# Antibody side-chain swaps against a DUF2528 family protein

The antibody Fv covered a patch of a DUF2528 family protein from Pseudomonadota, where several strands lay beside the N-terminus, an exposed loop and short stretches of helix. This surface mixed hydrophobic side chains with polar and charged groups.

Target sequence: MSNIKTYAVKATWFNDAEVTLQVDLDLLTTELATEINTFWSSADSRLAAEDDDVVRAVIRMFGARAISLAMEQGGWDFSNQAYVVGLRTAQEVIDSYGEGWPNAKDLGISVIHAAAESVGFDDVELEAA

Starting antibody: VH: QVQLQESGPGLVKPSQTLSLTCSFSGFSFDDDGAGVGWIRQPSGKGLEWLAHIDWNDKKLYNPSLKSRLTISKDTSKNQVSLKITSVTAADTAVYFCAHVLLGYYVFDYWGQGTLVTVSS VL: DIQMTQSTSSLSASVGDRVTITCRASQSVVAILNWYQQKPGKAVKLLIYYADSLESGVPSRFSGSGSGTDYTLTISSLQQEDFATYFCQQIWDIPLTFGQGTKLEIK

In silico complex, binder last:
């Protein structure tokens, strides 16, 4: 296998929400990452946040979406075999955008671990304002 | 350089437990995304995936064999073990272990295999 | 379970020939499919991953293509060392499954 790197994307608001991404940097090139980043609004802000490293900006954007999707679907638990195929999970993240991303096999991002829980009734309290 | 080597009993009697060990070098379970899988091949037949285990100790089994399989790892020894209970002649095969890059599910390095014969 | 079918179990060809080996999935695997080469007495070798990506160190005469349920491995100019059995593998769903293999014989 080519130039493979692993990244952790963790929610700054929810310390228990995270995804681990395995990235093929021979597929997710600077050119491809630039195309993805500039397709979506706030491209300059994402670039600046990652010290002008567009590959990192795209990986971070993907991870944030993956966490959001996991929470929207009631939570993900990768100890469950239903979430075992990382490229299949990455394709679900891509599909949630609808456009602006290549297919998972061409993107070079795979999800190899995820832990995210939704917020339930028992996780909140009601207080009068 | 990644290398894997299988070891096993060679001959096992029916109803006994088959124990296999995969010893490897060139990678470690301390590396995120690393995994080791087991694949078998009966004589003159195709390949059958059995199980794999990853760096985070997540274990996956072929559902048709899940009740008989146990996979485990010893990270400090760079070893992975597979046990198959209640063996029959149908379990006679060459058993391979292989490195799996879990984000891609690519079995990119394989051992040479070890033959296990189940016979009374 | 996703079944992988290699309709040709054995294939004969001469050095220099273009050879195509096919693999069909029982349902779409969305090009998430690998090809392997097996030679007697040797470790199995990864050739192609994700239907069309060539593994490092694999000769450029090997290529892969396909989508949906139909996939092919092509050897553009067969060499003596290409005598082997070739397997496809789907990695879309558990259990991970292989084709039965196609034995390539060189004459």
């Amino acid at each position: 296998m080519s130039n493979i790197k692993t990244y952790a994307v963790k929610a700054t608001w929810f310390n228990d929400a995270e995804v681990t991404l395995q990235v093929d940097l021979d597929l997710l090139t600077t050119e491809l990452a630039t195309e993805i980043n500039t397709f979506w609004s706030s491209a300059d802000s994402r670039l600046a946040a990652e010290d002008d490293d567009v590959v990192r900006a795209v990986i971070r954007m993907f991870g944030a979406r993956a966490i959001s999707l996991a929470m929207e679907q009631g939570g993900w638990d990768f100890s469950n075999q239903a979430y075992v195929v990382g490229l299949r999970t990455a394709q679900e993240v891509i599909d949630s955008y609808g456009e602006g991303w290549p297919n998972a096999k061409d993107l070079g991002i795979s999800v190899i671990h995820a832990a995210a829980e939704s917020v339930g009734f028992d996780d909140v309290e009601l207080e009068a304002a | 350089q990644v290398q894997l080597q299988e070891s096993g009993p060679g001959l096992v009697k029916p109803s006994q437990t088959l124990s296999l060990t995969c010893s490897f070098s060139g990678f470690s379970f301390d590396d995120d995304g690393a995994g080791v899988g087991w694949i078998r091949q009966p004589s003159g037949k195709g390949l059958e995936w059995l199980a794999h285990i990853d760096w985070n100790d997540k274990k996956l089994y072929n559902p048709s064999l899940k009740s008989r399989l146990t996979i485990s790892k010893d990270t400090s020894k760079n070893q992975v073990s597979l046990k198959i209970t209640s063996v029959t002649a149908a379990d006679t095969a060459v058993y391979f272990c292989a490195h799996v890059l879990l984000g891609y599910y690519v079995f990119d390095y394989w051992g040479q295999g070890t033959l296990v014969t189940v016979s009374s | 379970d996703i079944q992988m079918t290699q309709s040709t179990s054995s294939l004969s060809a001469s050095v220099g020939d273009r050879v195509t080996i096919t693999c069909r999935a029982s349902q779409s695997v969305v090009a998430i499919l690998n090809w392997y080469q097996q030679k007697p007495g040797k470790a199995v070798k990864l050739l192609i991953y994700y239907a069309d990506s060539l593994e490092s160190g694999v000769p450029s005469r090997f290529s892969g293509s396909g989508s949906g349920t139909d996939y092919t491995l092509t050897i553009s100019s067969l060499q003596q060392e290409d005598f082997a059995t070739y397997f496809c593998q789907q990695i879309w769903d558990i259990p991970l499954t292989f084709g039965q293999g196609t034995k390539l014989e060189i004459k």

All structures were computed, so every effect on binding is a prediction and not a measurement. Residues are numbered sequentially along each chain, without an antibody numbering scheme.

## 1. Heavy-chain Tyr61→Lys

Tyr61, in CDR-H2, only grazed target Gln81. With lysine in its place, predicted affinity was about the same, and the starting antibody remained the running best. Lys61 found no steady partner, and heavy-chain Leu60 lost its contact with target Gln81, suggesting that this edge of the interface contributed little.

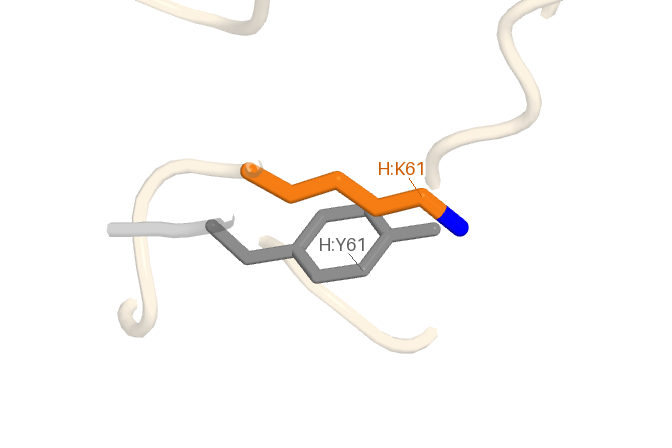
Heavy-chain Tyr61→Lys is shown with the old side chain gray and the new one orange; target residues, blue in the close-ups, are too distant to appear here. Each close-up shows one of several predicted models, with close polar atoms joined by dashes; the text counts only contacts that most of the models share.

## 2. Light-chain Asp93→Tyr

Asp93, in CDR-L3, formed a salt bridge with target Arg88. Computed binding hardly moved, and the swap was set aside. Tyrosine merely brushed the arginine, while light-chain Ile32, Glu55 and Trp92 gained packing and heavy-chain Leu60 lost some. Either the salt bridge was worth little or those adjustments offset its loss.

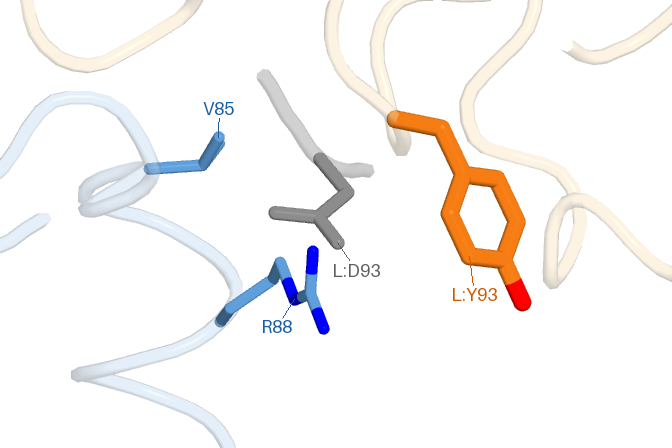
Light-chain Asp93→Tyr is shown with target Val85 and Arg88.

## 3. Heavy-chain Tyr104→Trp

In CDR-H3, Tyr104 lay against target Met1, Gln22 and Leu87 and hydrogen-bonded to the backbone of Gln22, Asp24 and Gly108. Tryptophan gave a comparable predicted binder and was not kept. Its larger ring also reached target Ile4, Val23, Ile109 and Ser110 and hydrogen-bonded to Gln22. The broader packing may only have paid for the lost backbone bonds.

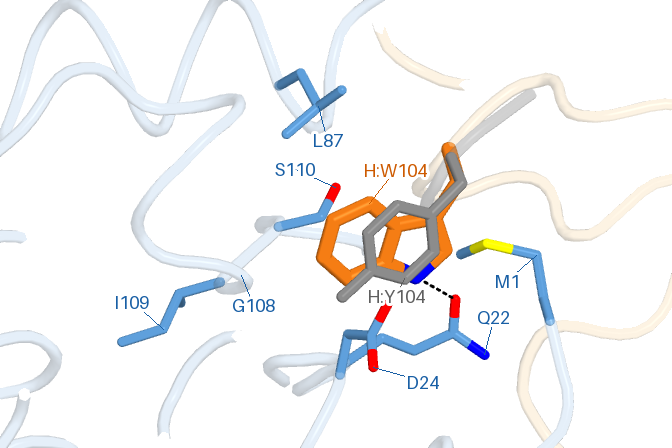
Heavy-chain Tyr104→Trp appears among target Met1, Gln22, Asp24, Leu87 and Gly108 to Ser110.

## 4. Heavy-chain Tyr104→Asn

The same tyrosine, with its ring packing and bonds to the target backbone, was exchanged for a small amide. Predicted affinity held roughly level, so tyrosine stayed. Asn104 still touched target Leu87 and hydrogen-bonded to Ser110, although heavy-chain Trp55 lost contact with target Ile112. The position seemed to accept quite different mixtures of packing and polar contact.

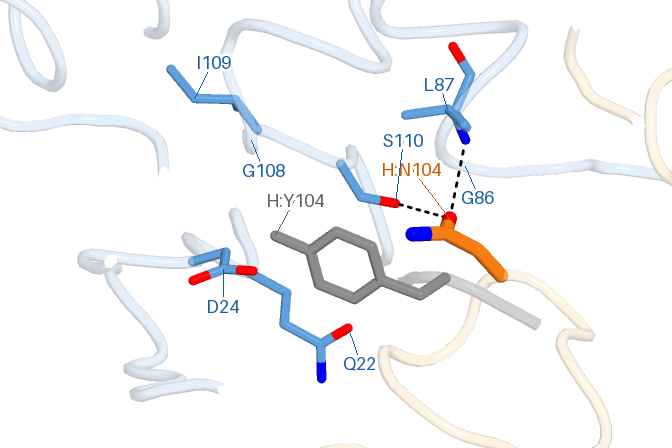
Heavy-chain Tyr104→Asn is drawn with target Gln22, Asp24, Leu87 and Ser110.

## 5. Light-chain Ile32→Tyr/Ile94→Phe

Ile32, in CDR-L1, rested on target Leu87, whereas Ile94, in CDR-L3, had no consistent target contact. Together the swaps were predicted to stabilize the complex, and this design became the running best.

Tyr32 kept the Leu87 contact, and Phe94 reached target Tyr83. At target Gln81, a backbone hydrogen bond from heavy-chain Lys58 appeared as packing from heavy-chain Leu60 disappeared. The aromatic rings probably covered the exposed loop and adjoining helix more fully, but neither swap was tested alone, so the credit could not be divided.

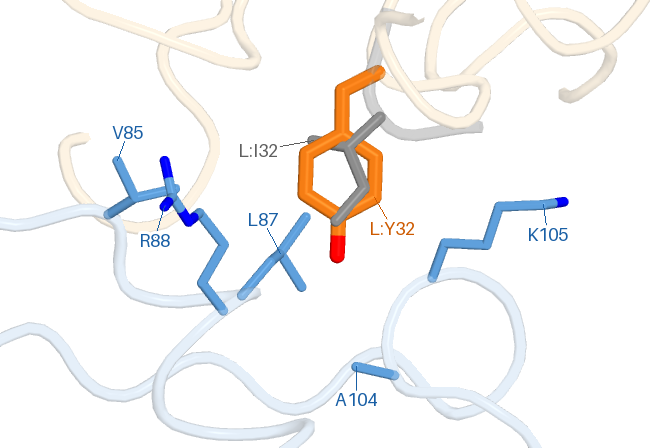
Light-chain Ile32→Tyr is shown beside target Val85, Leu87, Arg88, Ala104 and Lys105.

## 6. Heavy-chain Lys58→Glu

Lys58, in CDR-H2, donated hydrogen bonds to the backbone of target Phe78 and Gln81. Reversing the charge left computed binding essentially unchanged, and lysine was retained. Glutamate could not donate those bonds and leaned on target Ser79 instead. Exposed hydrogen bonds compete with water, which may explain the tolerance.

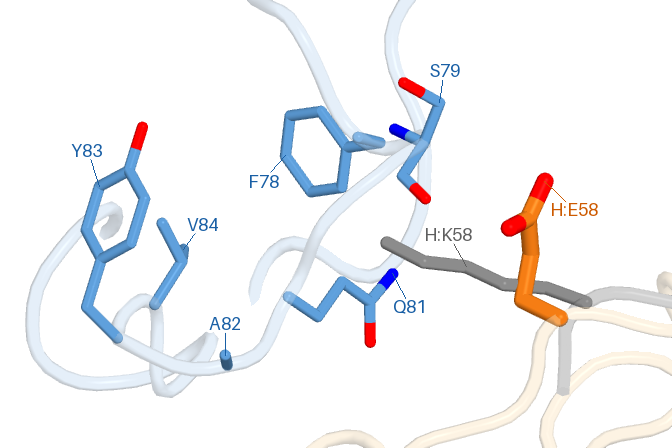
Heavy-chain Lys58→Glu appears with target Phe78, Ser79 and Gln81 to Val84.

## 7. Light-chain Val30→Asp

Val30, in CDR-L1, made no lasting contact with the target. Predicted affinity rose with aspartate, which joined the running best.

Asp30 only skimmed target Lys105, and light-chain Asp52 lost its salt bridge to that lysine. Meanwhile, heavy-chain Trp55 gained packing against target His113, as did light-chain Tyr32 against target Arg88. An acid near this basic patch may have been electrostatically favorable, although its direct contacts did not explain the gain.

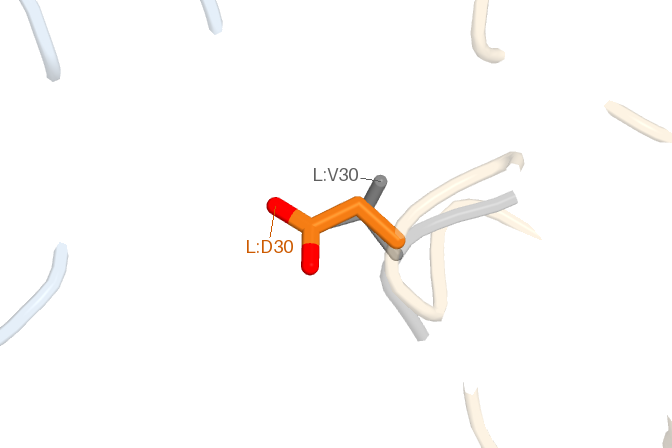
Light-chain Val30→Asp is shown with no target residue near enough to draw.

## 8. Light-chain Trp92→Tyr

Trp92, in CDR-L3, lay against target Arg88 and hydrogen-bonded to it through its own backbone. The tyrosine design was neither a better nor a poorer predicted binder, so tryptophan remained. Tyr92 preserved both interactions, and the salt bridge from light-chain Asp52 to target Lys105 returned. A smaller aromatic face apparently sufficed for the arginine.

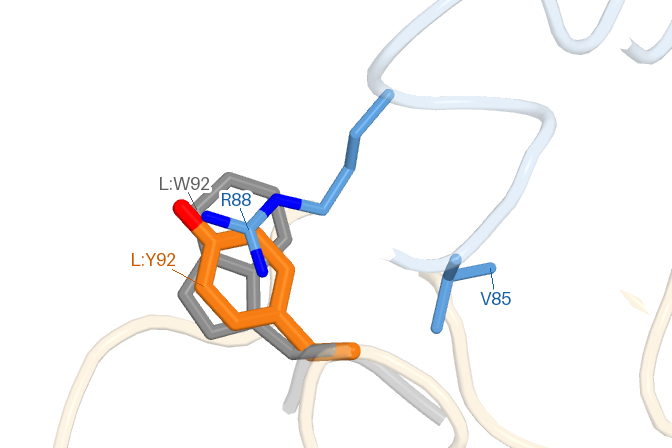
Light-chain Trp92→Tyr is drawn beside target Val85 and Arg88.

## 9. Light-chain Tyr50→Met

Tyr50, in CDR-L2, contacted target Leu87 and Lys105. Computed binding went up with methionine, and the swap was carried forward.

Met50 touched the same residues, while heavy-chain Tyr104 lost contacts with target Ile4 and Gln22. A flexible thioether might fit against leucine and the aliphatic stem of lysine more easily than a rigid ring, but the contacts alone gave no clear reason.

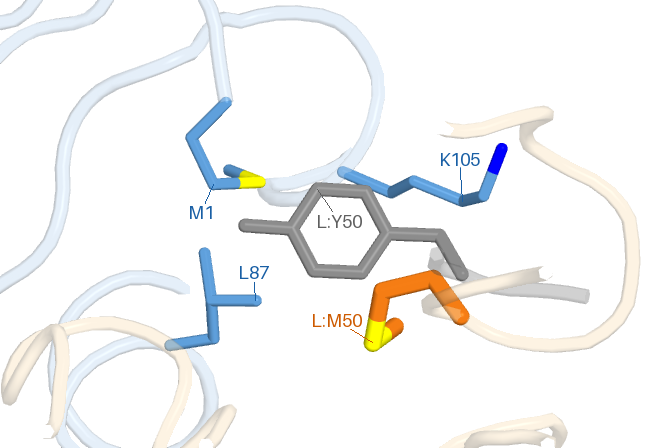
Light-chain Tyr50→Met appears with target Met1, Leu87 and Lys105.

## 10. Heavy-chain Gly103→His

Having no side chain, Gly103 in CDR-H3 met target Gln22 and Leu87 through backbone hydrogen bonds. Predicted affinity increased greatly with histidine, making this the running best.

His103 kept its backbone bond to target Gln22 and nestled among Ile4, Gln22, Val23, Gly108, Ile109 and Ser110. Its imidazole hydrogen-bonded to Ser110 and the Gln22 backbone. Heavy-chain Tyr104 now engaged target Asp24, and the backbone of light-chain Asp30 bonded to target Lys105, although heavy-chain Asp32 and Leu101 each lost some packing. Histidine probably filled a hollow between the target strands while satisfying its polar lining.

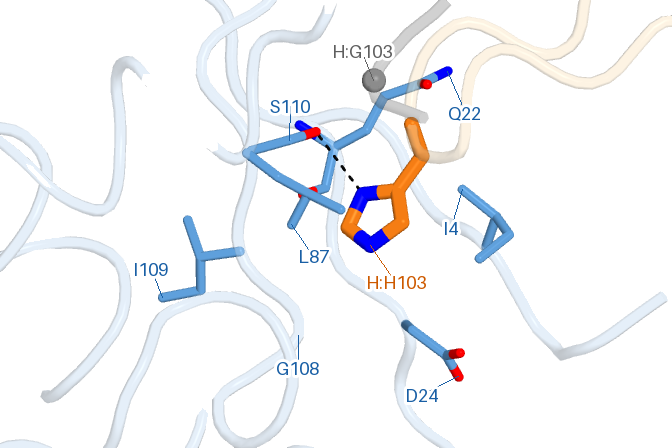
Heavy-chain Gly103→His is shown among target Ile4, Gln22, Asp24, Leu87 and Gly108 to Ser110.

## 11. Heavy-chain His103→Gly/light-chain Trp92→Tyr

His103 occupied the site around target Gln22 and Ser110, and Trp92 lay on target Arg88. This pair was predicted to destabilize the complex severely, and neither swap was kept.

Gly103 offered only backbone bonds to Gln22 and Ser110, and the contacts recently gained by heavy-chain Tyr104 and light-chain Asp30 vanished. Tyr92 still held Arg88, and light-chain Asp52 and Asp93 regained their salt bridges. Since Trp92→Tyr alone had been neutral in design 8, removing the histidine was the likely cause.

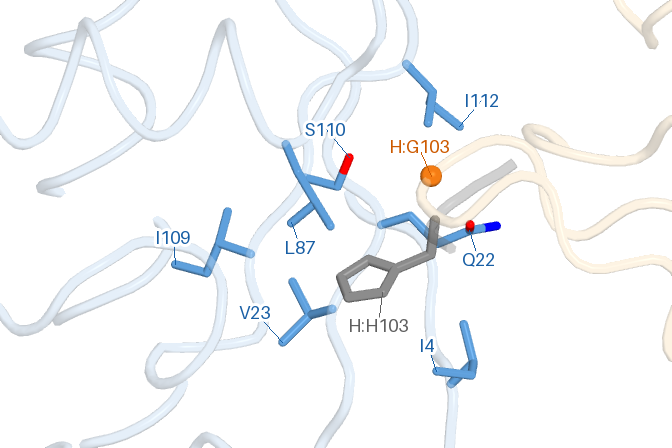
Heavy-chain His103→Gly is drawn with target Ile4, Gln22, Val23, Ile109 and Ser110.

## 12. Light-chain Phe94→Trp

In the running best, Phe94 sat against target Val84. Enlarging the ring made no appreciable difference to predicted affinity, and phenylalanine stayed. Trp94 contacted target Tyr83 instead, apparently trading one patch of the loop for an equivalent one.

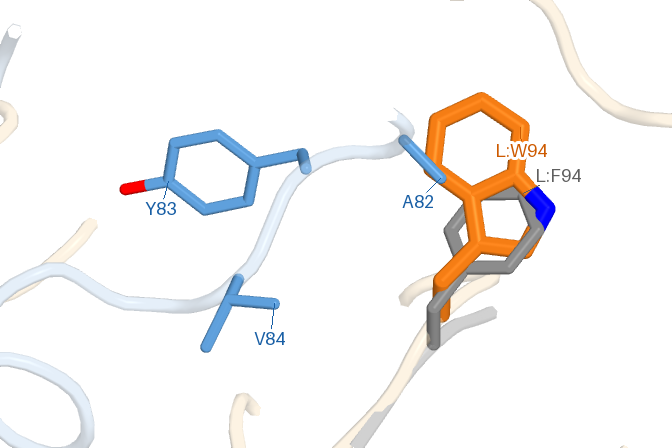
Light-chain Phe94→Trp appears beside target Ala82, Tyr83 and Val84.

## 13. Heavy-chain Leu101→Thr

Leu101, in CDR-H3, packed against target Met1 and Ile4. Threonine made a poorer predicted binder, so leucine was retained.

Thr101 scarcely reached Met1, and heavy-chain Lys58 lost its packing against target Phe78. New contacts elsewhere, including heavy-chain Tyr104 against target Ile4, did not compensate. The shorter, more polar side chain probably left the hydrophobic N-terminal patch poorly covered.

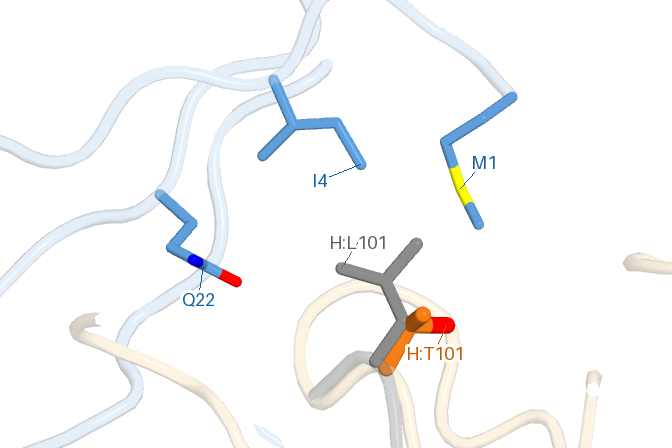
Heavy-chain Leu101→Thr is shown with target Met1, Ile4 and Gln22.

## 14. Light-chain Asp93→Trp

By this point Asp93 made only glancing contact with target Val84 and Arg88. Computed binding stayed about level with tryptophan, leaving the running best unchanged. The indole settled against target Ala82 and Arg88, but this packing may have been too exposed to add much.

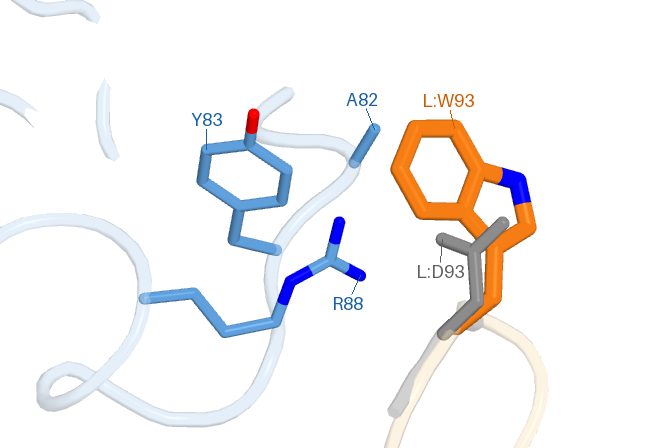
Light-chain Asp93→Trp is drawn with target Ala82, Tyr83 and Arg88.

## 15. Light-chain Asp93→Tyr

This repeated the swap of design 2, now with Asp93 only loosely touching target Val84 and Arg88. Again predicted affinity neither rose nor fell appreciably, and aspartate remained. Tyr93 did pack against Arg88 this time, yet the similar results for an acid and both aromatics suggested a permissive position.

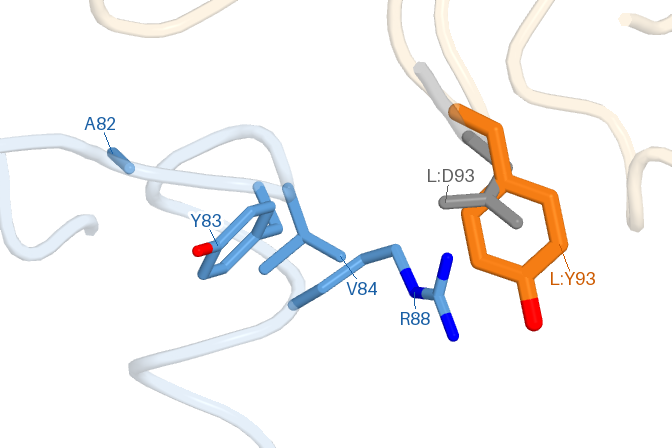
Light-chain Asp93→Tyr appears with target Ala82, Tyr83, Val84 and Arg88.

## What this target wants from a binder

Design 10 was the best overall, a far better predicted binder than the start, with a confidently modelled interface. It carried heavy-chain Gly103→His and light-chain Val30→Asp/Ile32→Tyr/Tyr50→Met/Ile94→Phe.

Final antibody: VH: QVQLQESGPGLVKPSQTLSLTCSFSGFSFDDDGAGVGWIRQPSGKGLEWLAHIDWNDKKLYNPSLKSRLTISKDTSKNQVSLKITSVTAADTAVYFCAHVLLHYYVFDYWGQGTLVTVSS VL: DIQMTQSTSSLSASVGDRVTITCRASQSVDAYLNWYQQKPGKAVKLLIYMADSLESGVPSRFSGSGSGTDYTLTISSLQQEDFATYFCQQIWDFPLTFGQGTKLEIK

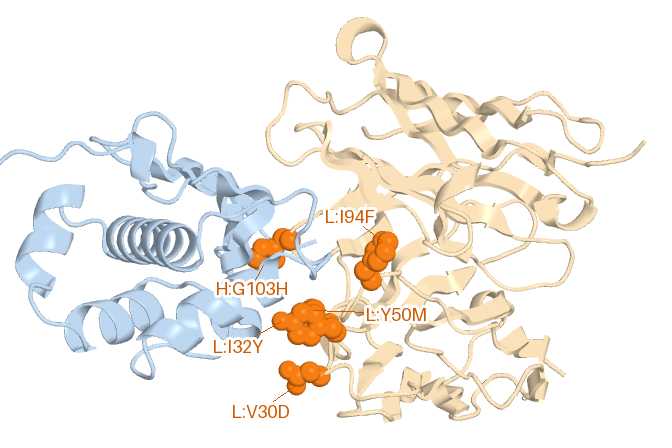
The whole final complex is shown with the target pale blue, the antibody pale orange and the side chains that differ from the start as orange spheres.

Above all, the predictions favored histidine at heavy-chain 103, where it both packed and hydrogen-bonded between target Gln22 and Ser110. Nearby, they favored a hydrophobic leucine at heavy-chain 101 over target Met1 and Ile4. On the light chain, they preferred an acid at 30 near target Lys105, methionine at 50 against target Leu87 and Lys105, and the aromatic pair at 32 and 94 along the target stretch from Val84 to Arg88.

Heavy-chain 58, 61 and 104 and light-chain 92 and 93 tolerated the swaps tried, and extra bulk or contact there brought no predicted gain. The choices to avoid were glycine at heavy-chain 103 and threonine at heavy-chain 101, which gave up CDR-H3 packing and were associated with lower computed binding.